The target was human FAHD1, a mitochondrial oxaloacetate tautomerase: ADHVREMRSAVLSEPVLFLKPSTAYAPEGSPILMPAYTRNLHHELELGVVMGKRCRAVPEAAAMDYVGGYALCLDMTARDVQDECKKKGLPWTLAKSFTASCPVSAFVPKEKIPDPHKLKLWLKVNGELRQEGETSSMIFSIPYIISYVSKIITLEEGDIILTGTPKGVGPVKENDEIEAGIHGLVSMTFKVEKPEY

The starting design was a 93-residue minibinder: RRIHIKGGEGGWPHFEDDFSLDDEESEEFLREAEEFFRRRAEGAPEESRRHLLRNLRKLVDELEKHGEREVAERLLELYEELKEEFRRRRRRQ

Here is the predicted structure of the unmutated complex.
């Protein structure tokens, strides 16, 4: 590999897509479940774009018409499993799609967010700030992401697009408390637990 | 249903502290960056135009911070070019 390939990957690439099923949702009040097969569960703070209506192959110029609102999400990731999947060229399902792997905040209607690229996101673990970022720093604009995804995967009302995470992703363990929010709009708190199975 | 989208290394740009480019890497990076931003600029609606310009400016600033002045200067020229093109599109509307 070389520096140009690393820069293309970091800055100049197209979106990388993967899916979390509906059973990945964890509303506030539910625990984050640490799968038994990981020793390295990471948080990833992300703005979620909640679709307001069915969206297929829409041009970028029309994409924002399809947004219903937003939610703050965590893209909980079994990092050791993901690293192995990348190494072997395997799908990331085990790393990304397990039960409760997407903690989600209360819904924020789009009318409350005039410009979704001017939001400040933050995340703390046991009271210590771990991630912080402004959505103006995202590589892809929200209209671009919606248009791109809608040409590949038909989006339905209520689907959530997670838009990427700022630096500072890192591990959590059983009994850790994660608090995250969008400054001035919403916050949420979760406890990390082990599943009974 | 959920769809997770990850652009680049987590969807947000960061550079390592020891980042640098040699002459060949600089030219290759410039070609790819120009292609990327020009492609994204075509057909971009107003909100995407602002976002694209902010990202390009941040890339320029980061390259300057790491001592890549020539590469940064070339991309600043692209920034000004796209900014002017977007201004022309607004006048035509």
């Amino acid at each position: 590999a070389d520096h140009v390939r690393e820069m293309r990957s970091a800055v100049l690439s197209e979106p990388v897509l993967f899916l979390k099923p509906s059973t990945a949702y964890a509303p506030e009040g539910s625990p984050i479940l640490m799968p038994a097969y990981t020793r390295n569960l990471h948080h990833e703070l992300e703005l979620g774009v909640v679709m307001g209506k069915r969206c297929r192959a829409v041009p970028e110029a029309a994409a924002m018409d399809y947004v219903g609102g937003y939610a703050l999400c965590l893209d909980m990731t079994a990092r050791d499993v993901q690293d192995e999947c990348k190494k072997k060229g395997l799908p990331w399902t085990l790393a990304k799609s397990f039960t409760a792997s997407c903690p989600v905040s209360a819904f924020v209607p789009k009318e409350k967010i005039p410009d979704p690229h001017k939001l400040k996101l933050w995340l703390k673990v046991n009271g210590e700030l771990r991630q912080e970022g402004e959505t103006s720093s995202m590589i892809f604009s929200i209209p671009y992401i919606i248009s791109y995804v809608s040409k590949i995967i038909t989006l339905e009302e209520g689907d959530i697009i997670l838009t990427g995470t700022p630096k500072g992703v890192g591990p959590v363990k059983e009994n850790d408390e994660i608090e995250a929010g969008i400054h001035g709009l919403v916050s949420m708190t979760f406890k990390v637990e082990k599943p009974e199975y | 249903r959920r769809i997770h989208i990850k652009g680049g290394e987590g969807g947000w740009p960061h550079f390592e502290d020891d980042f640098s480019l040699d002459d060949e890497e600089s030219e290759e990076f410039l070609r790819e960056a120009e292609e990327f931003f020009r492609r994204r600029a075509e057909g971009a609606p107003e909100e995407s135009r602002r976002h694209l310009l902010r990202n390009l400016r941040k890339l320029v600033d980061e390259l300057e911070k790491h001592g890549e002045r020539e590469v940064a200067e070339r991309l600043l020229e692209l920034y000004e070019e796209l900014k002017e093109e977007f201004r022309r599109r607004r006048r035509r509307q």

The site had three main parts. The binder's first strand lay against target strands around Phe18 and Leu162. The following loop and the binder's second helix gathered around the target segment from Thr135 to Ser141, with binder Trp12 also reaching target Thr165 and Pro166. The binder's first helix leaned on the target's N-terminal helix at Val4, Met7 and Leu12.

Every structure here was generated by a model, and every effect on binding was predicted from those structures rather than measured. A script chose the mutations, making each variant from the best design so far, the incumbent.

For E9G+H51M, predicted binding to the target was about steady. Binder His51 had rested against target His117, Ser136, Met138 and Ser141 and hydrogen-bonded to the Met138 backbone. Methionine kept those neighbors without the bond, suggesting that filling this space mattered more than polarity. Glycine at binder position 9 gave up only a faint contact with target Ser9. The starting design stayed.

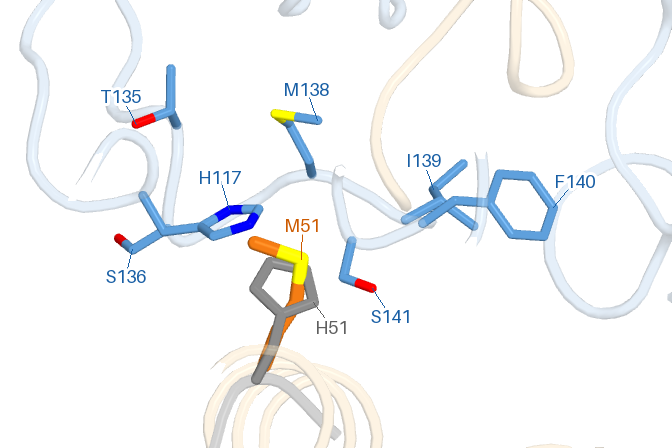
H51M beside target His117, Ser136, Met138 and Ser141, with the old side chain gray, the new one orange and target residues blue. Each close-up shows one of several predicted models, with close polar atoms joined by dashes; some don't hold up in repeat predictions, and the text doesn't count them.

E32Q registered as a possible slight gain in predicted affinity. On the binder's first helix, Glu32 had only grazed target Val4, Arg8 and Leu12, whereas glutamine settled against Arg8. The glutamate had formed no salt bridge there, so a neutral side chain of similar length may have suited this partly hydrophobic surface better. This variant became the incumbent.

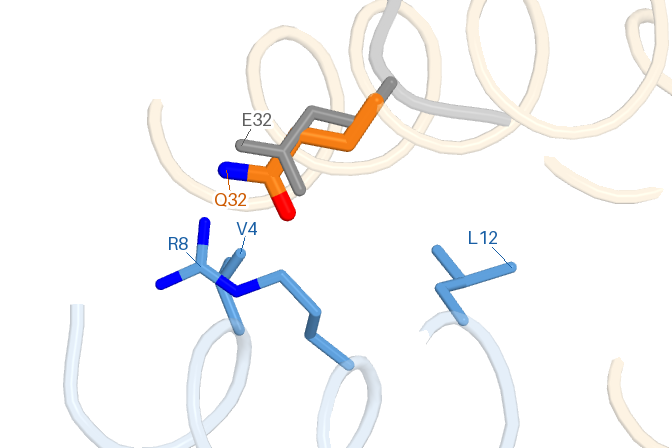
E32Q with target Val4, Arg8 and Leu12.

Were the binder to take on K6E, the expected result would be no real change in binding. In the incumbent, Lys6 of the binder's strand lay loosely near target Val16 and Phe18. Glutamate made a backbone hydrogen bond with target Val16 and a salt bridge with Lys96, but also approached the target's acidic Glu44, Glu46 and Asp75. Attraction and repulsion may have cancelled, and the incumbent stood.

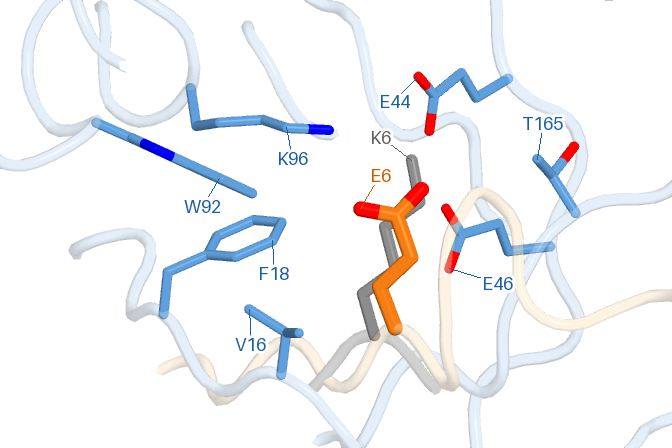
K6E among target Val16, Phe18, Glu44, Glu46 and Lys96.

The K6E+E9P+W12Y+P13L variant was predicted to leave the binder slightly better able to bind. In the binder's loop, Tyr12 kept most of tryptophan's footprint, including target Met138 and Pro166, while trading Gly133 and Glu134 for Gly164. Binder Leu13 gained a backbone hydrogen bond with target Ser137, plausibly because leucine has the backbone NH that proline lacks. Binder position 9 exchanged a salt bridge with target Lys86 for contact with Ala10, and binder Glu6 made only light contacts. No single mutation could be credited, and all four were carried forward.

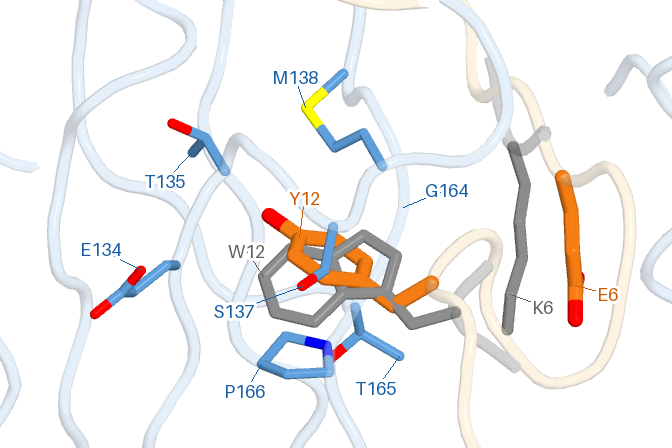
W12Y and K6E, with target Thr135, Ser137, Met138, Gly164, Thr165 and Pro166.

With R2D+P9Y, the modelled binder associated with the target less readily than the incumbent. Aspartate reversed the charge at binder position 2 and sat loosely near target Asp159, a possible source of repulsion. Binder Tyr9 lost proline's contact with target Ala10 and merely brushed Val169. Contacts with target His3, Val4 and Met7 also disappeared, and the pair was dropped.

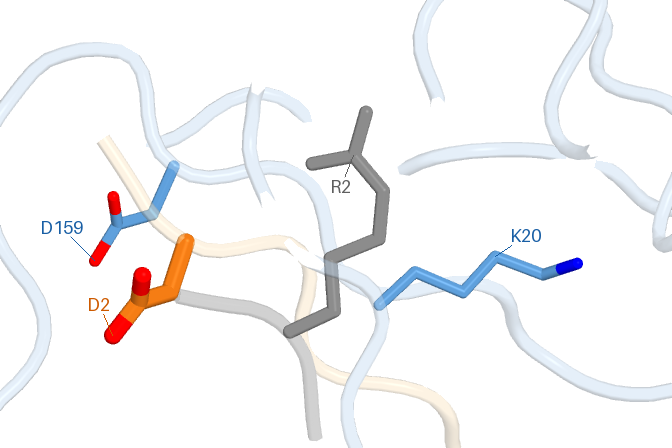
R2D near target Lys20 and Asp159, with the old binder laid onto the new pose.

What R1H+F15V+E25V+S48R did to predicted binding was reduce it sharply. The binder could not be placed reliably, leaving only the old contacts as clues. Binder Ser48, on the second helix, had hydrogen-bonded to target Glu60 and Ser141, where arginine may have been too bulky. Binder Phe15 had touched target Met7, while binder Arg1 and Glu25 had made little contact. None of the mutations was kept.

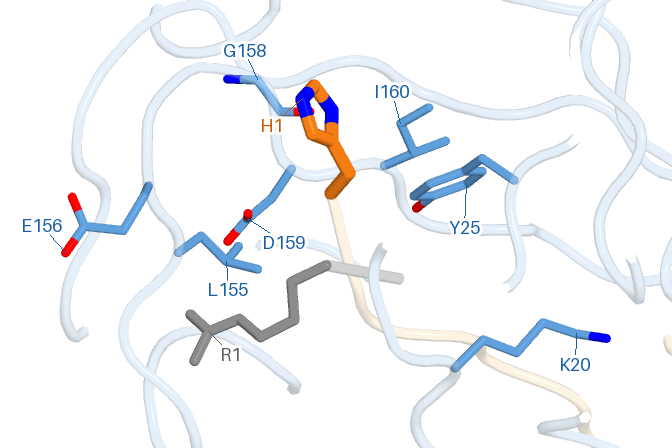
R1H with target Tyr25, Glu156, Asp159 and Ile160.

For F15V alone, computed binding held about level. Valine in the binder's loop still reached target Met7, although the pose shifted and contacts with target His3 and Val4 were lost. A smaller hydrophobic group apparently sufficed, so F15V by itself was unlikely to explain the previous drop. The incumbent remained.

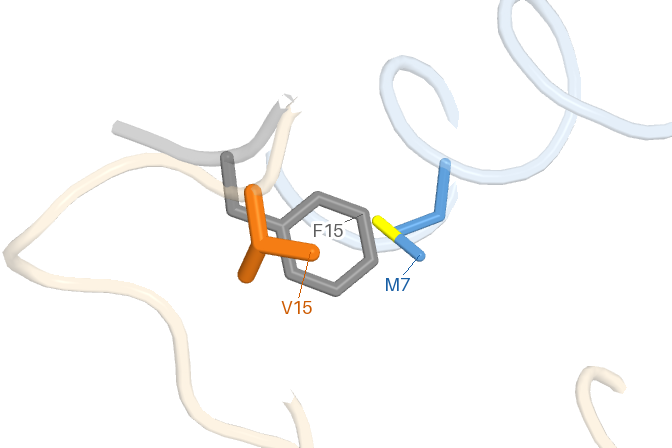
F15V beside target Met7.

Y12T+F19L was flagged for a possible large loss of predicted affinity, with no dependable model of the complex. Binder Tyr12 had spread across target Thr135, Ser137, Met138 and Gly164 through Pro166, a surface that threonine is probably too small to cover. Binder Phe19 had touched target Val4, however, so either loop mutation could have contributed. Both were discarded.

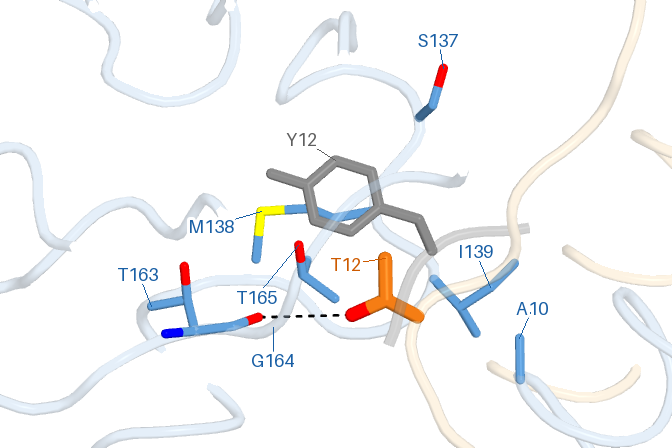
Y12T with target Ser137, Met138, Gly164 and Thr165.

Giving the binder E6Y+F19I+F29T+H51V led to a predicted loss of binding, and its position on the target became uncertain. Binder Phe19 had met target Val4, binder Phe29 had met target Arg8, and binder His51 had filled the space beside target Met138. Shrinking them together may have removed too much packing, while the effect of tyrosine on the binder's strand was unknown. The incumbent was unchanged.

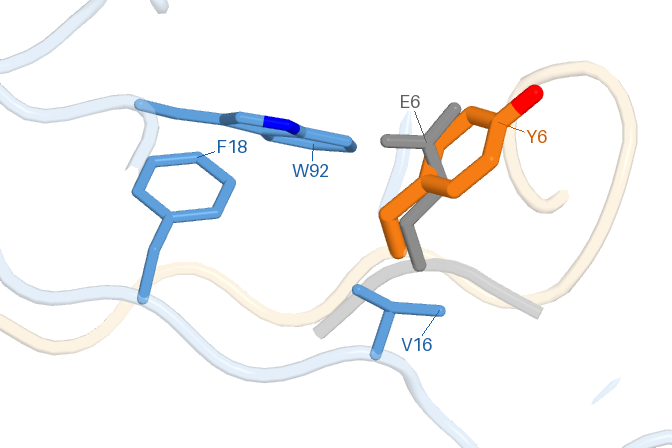
E6Y near target Val16, Phe18 and Trp92.

The H4M variant was expected to leave the binder about as able to bind as before. Binder His4 had skimmed target Phe18 and Leu162. Methionine nestled among the target's hydrophobic Leu19, Ile153 and Ile161, and its backbone paired with Ile160 and Leu162. Losses elsewhere, including the hydrogen bond from binder Arg40 to target Tyr144, may have offset this closer fit. H4M was not adopted.

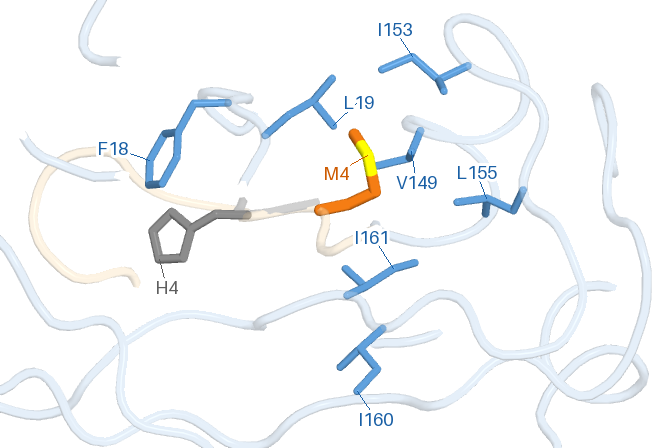
H4M among target Phe18, Leu19, Ile153, Ile160 and Ile161.

Carrying I3K+H4I+Y12F+H51N, the binder was predicted to associate far less readily than the incumbent. No trustworthy placement emerged. Lysine put a charge at binder position 3, formerly near the target's hydrophobic Leu19, Ile160 and Leu162. The binder also lost its Tyr12 hydroxyl and some bulk at position 51. Any of these might have hurt, and the set was rejected.

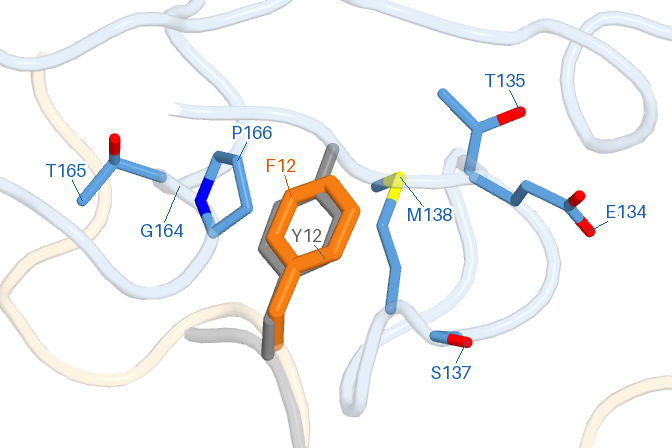
Y12F with target Thr135, Ser137, Met138, Thr165 and Pro166.

The effect of R2H+Q32A on modelled binding was to reduce it. In a shifted pose, binder His2 hydrogen-bonded to target Ser22 and Tyr25, where arginine had been only loosely engaged. Binder Ala32, though, lost glutamine's contact with target Arg8 and scarcely reached Leu12, and binder Phe36 came away from target Val11, Ile139 and Phe140. The loosened helix may have outweighed the strand's gains. The incumbent stayed.

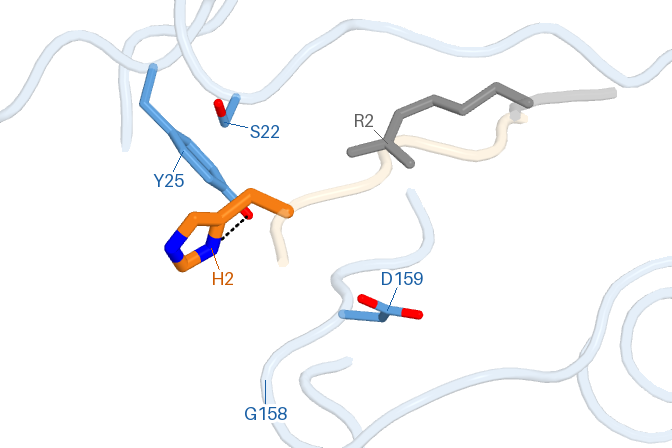
R2H near target Ser22, Tyr25 and Asp159, with the old binder laid onto the new pose.

For R2H+N55L, predicted binding was far higher. On the binder's second helix, Asn55 had hydrogen-bonded to the backbone of target Met138, whereas leucine lay against target Ser137 and Ile139. Binder His2, like the arginine before it, made only glancing contacts around target Lys20 and Tyr25. Hydrophobic packing by Leu55 was therefore the likelier explanation, although no variant isolated it. Both mutations entered the incumbent.

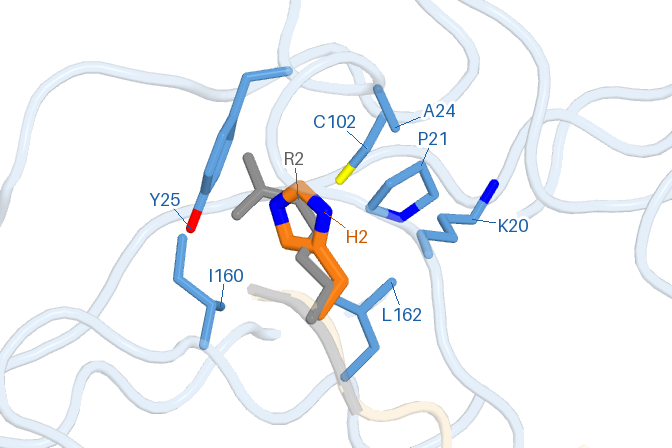
R2H with target Lys20, Pro21, Tyr25 and Ile160.

I3V+E28Y+P45T+H51L came back as a possible large drop in computed affinity. Binder Leu51 kept only target His117, giving up Ser136, Met138 and Ser141. Nearby, binder Thr45 lost proline's contact with target Glu60, and binder Ser48 lost its bond to target Ser141. New contacts formed from binder Val3 to target Lys20 and Tyr25, and from binder Tyr28 to target Val4 and Arg8, but apparently could not make up for a less engaged second helix. The variant was set aside.

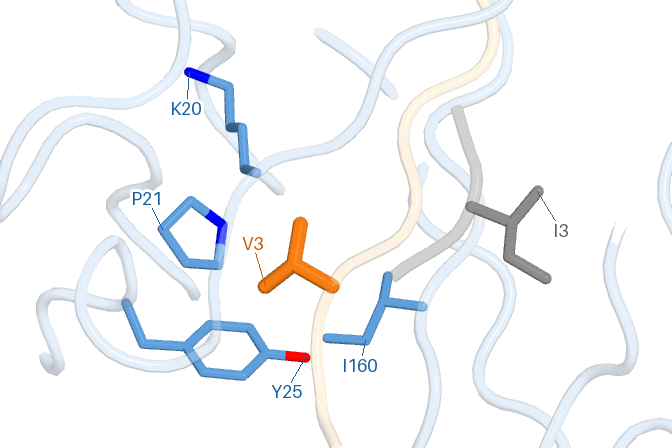
I3V near target Lys20, Pro21, Tyr25 and Ile160, with the old binder laid onto the new pose.

Were the binder to adopt Q32L, the predicted result would be weaker binding. Binder Gln32 had spanned target Arg8 and Leu12, but leucine held only Leu12. Binder Phe36 also parted from target Phe140, and binder His51 and Lys58 lost contacts with target Ser136. Glutamine's polar tip may have been a better neighbor for the arginine, and it was retained.

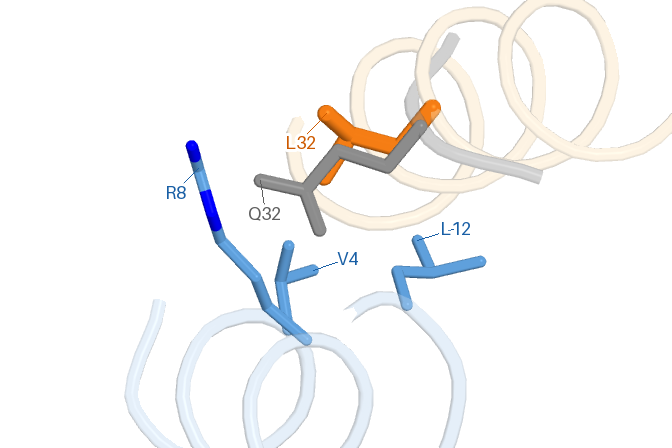
Q32L with target Val4, Arg8 and Leu12.

The R1L+L13S+F15V+L55F variant was predicted to leave the binder far less able to bind, and its placement was unresolved. Phenylalanine may have been too large for the spot that binder Leu55 occupied against target Ser137 and Ile139. Binder Leu13 had bonded to target Ser137 through its backbone, binder Arg1 had hardly engaged, and F15V had earlier been tolerated alone. The cause remained unsettled, and the incumbent stood.

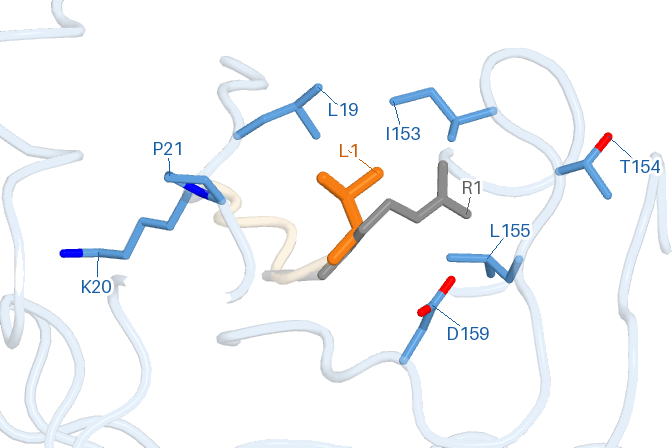
R1L among target Leu19, Lys20, Ile153, Leu155 and Asp159.

The best design overall carried R2H+K6E+E9P+W12Y+P13L+E32Q+N55L. It was predicted to bind far better than the start, with moderate confidence in the modelled interface.

Its sequence was: RHIHIEGGPGGYLHFEDDFSLDDEESEEFLRQAEEFFRRRAEGAPEESRRHLLRLLRKLVDELEKHGEREVAERLLELYEELKEEFRRRRRRQ

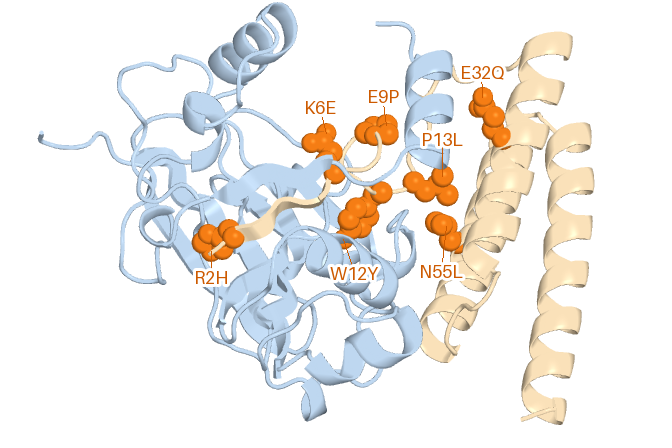
The whole final complex, with the target pale blue, the binder pale orange and side chains that differ from the start as orange spheres.

The predictions favored a binder that closely surrounded the target segment from Thr135 to Ser141. On the binder's second helix, that meant leucine at 55 against target Ile139, a small hydrogen-bonding serine at 48, and a side chain at 51 able to span target His117 and Met138. Histidine and methionine both managed that, while valine, asparagine and leucine appeared only in combinations that fared worse. In the binder's loop, the favored designs had tyrosine or tryptophan at 12, and the best made backbone hydrogen bonds from Gly10, Gly11 and Leu13 to target Thr165, Ile139 and Ser137, respectively.

Against the target's N-terminal helix, the predictions favored glutamine at binder position 32 over glutamate or leucine, alongside hydrophobic side chains at 15, 29 and 36. The binder's first strand changed contacts from model to model, and extra contacts at positions 4 and 6 brought no predicted gain on their own. The changes to avoid, with the caution that each was tried alongside others, were shrinking the binder's aromatic residues at 12, 19 and 29, crowding positions 48 and 55, and placing a charge at position 3.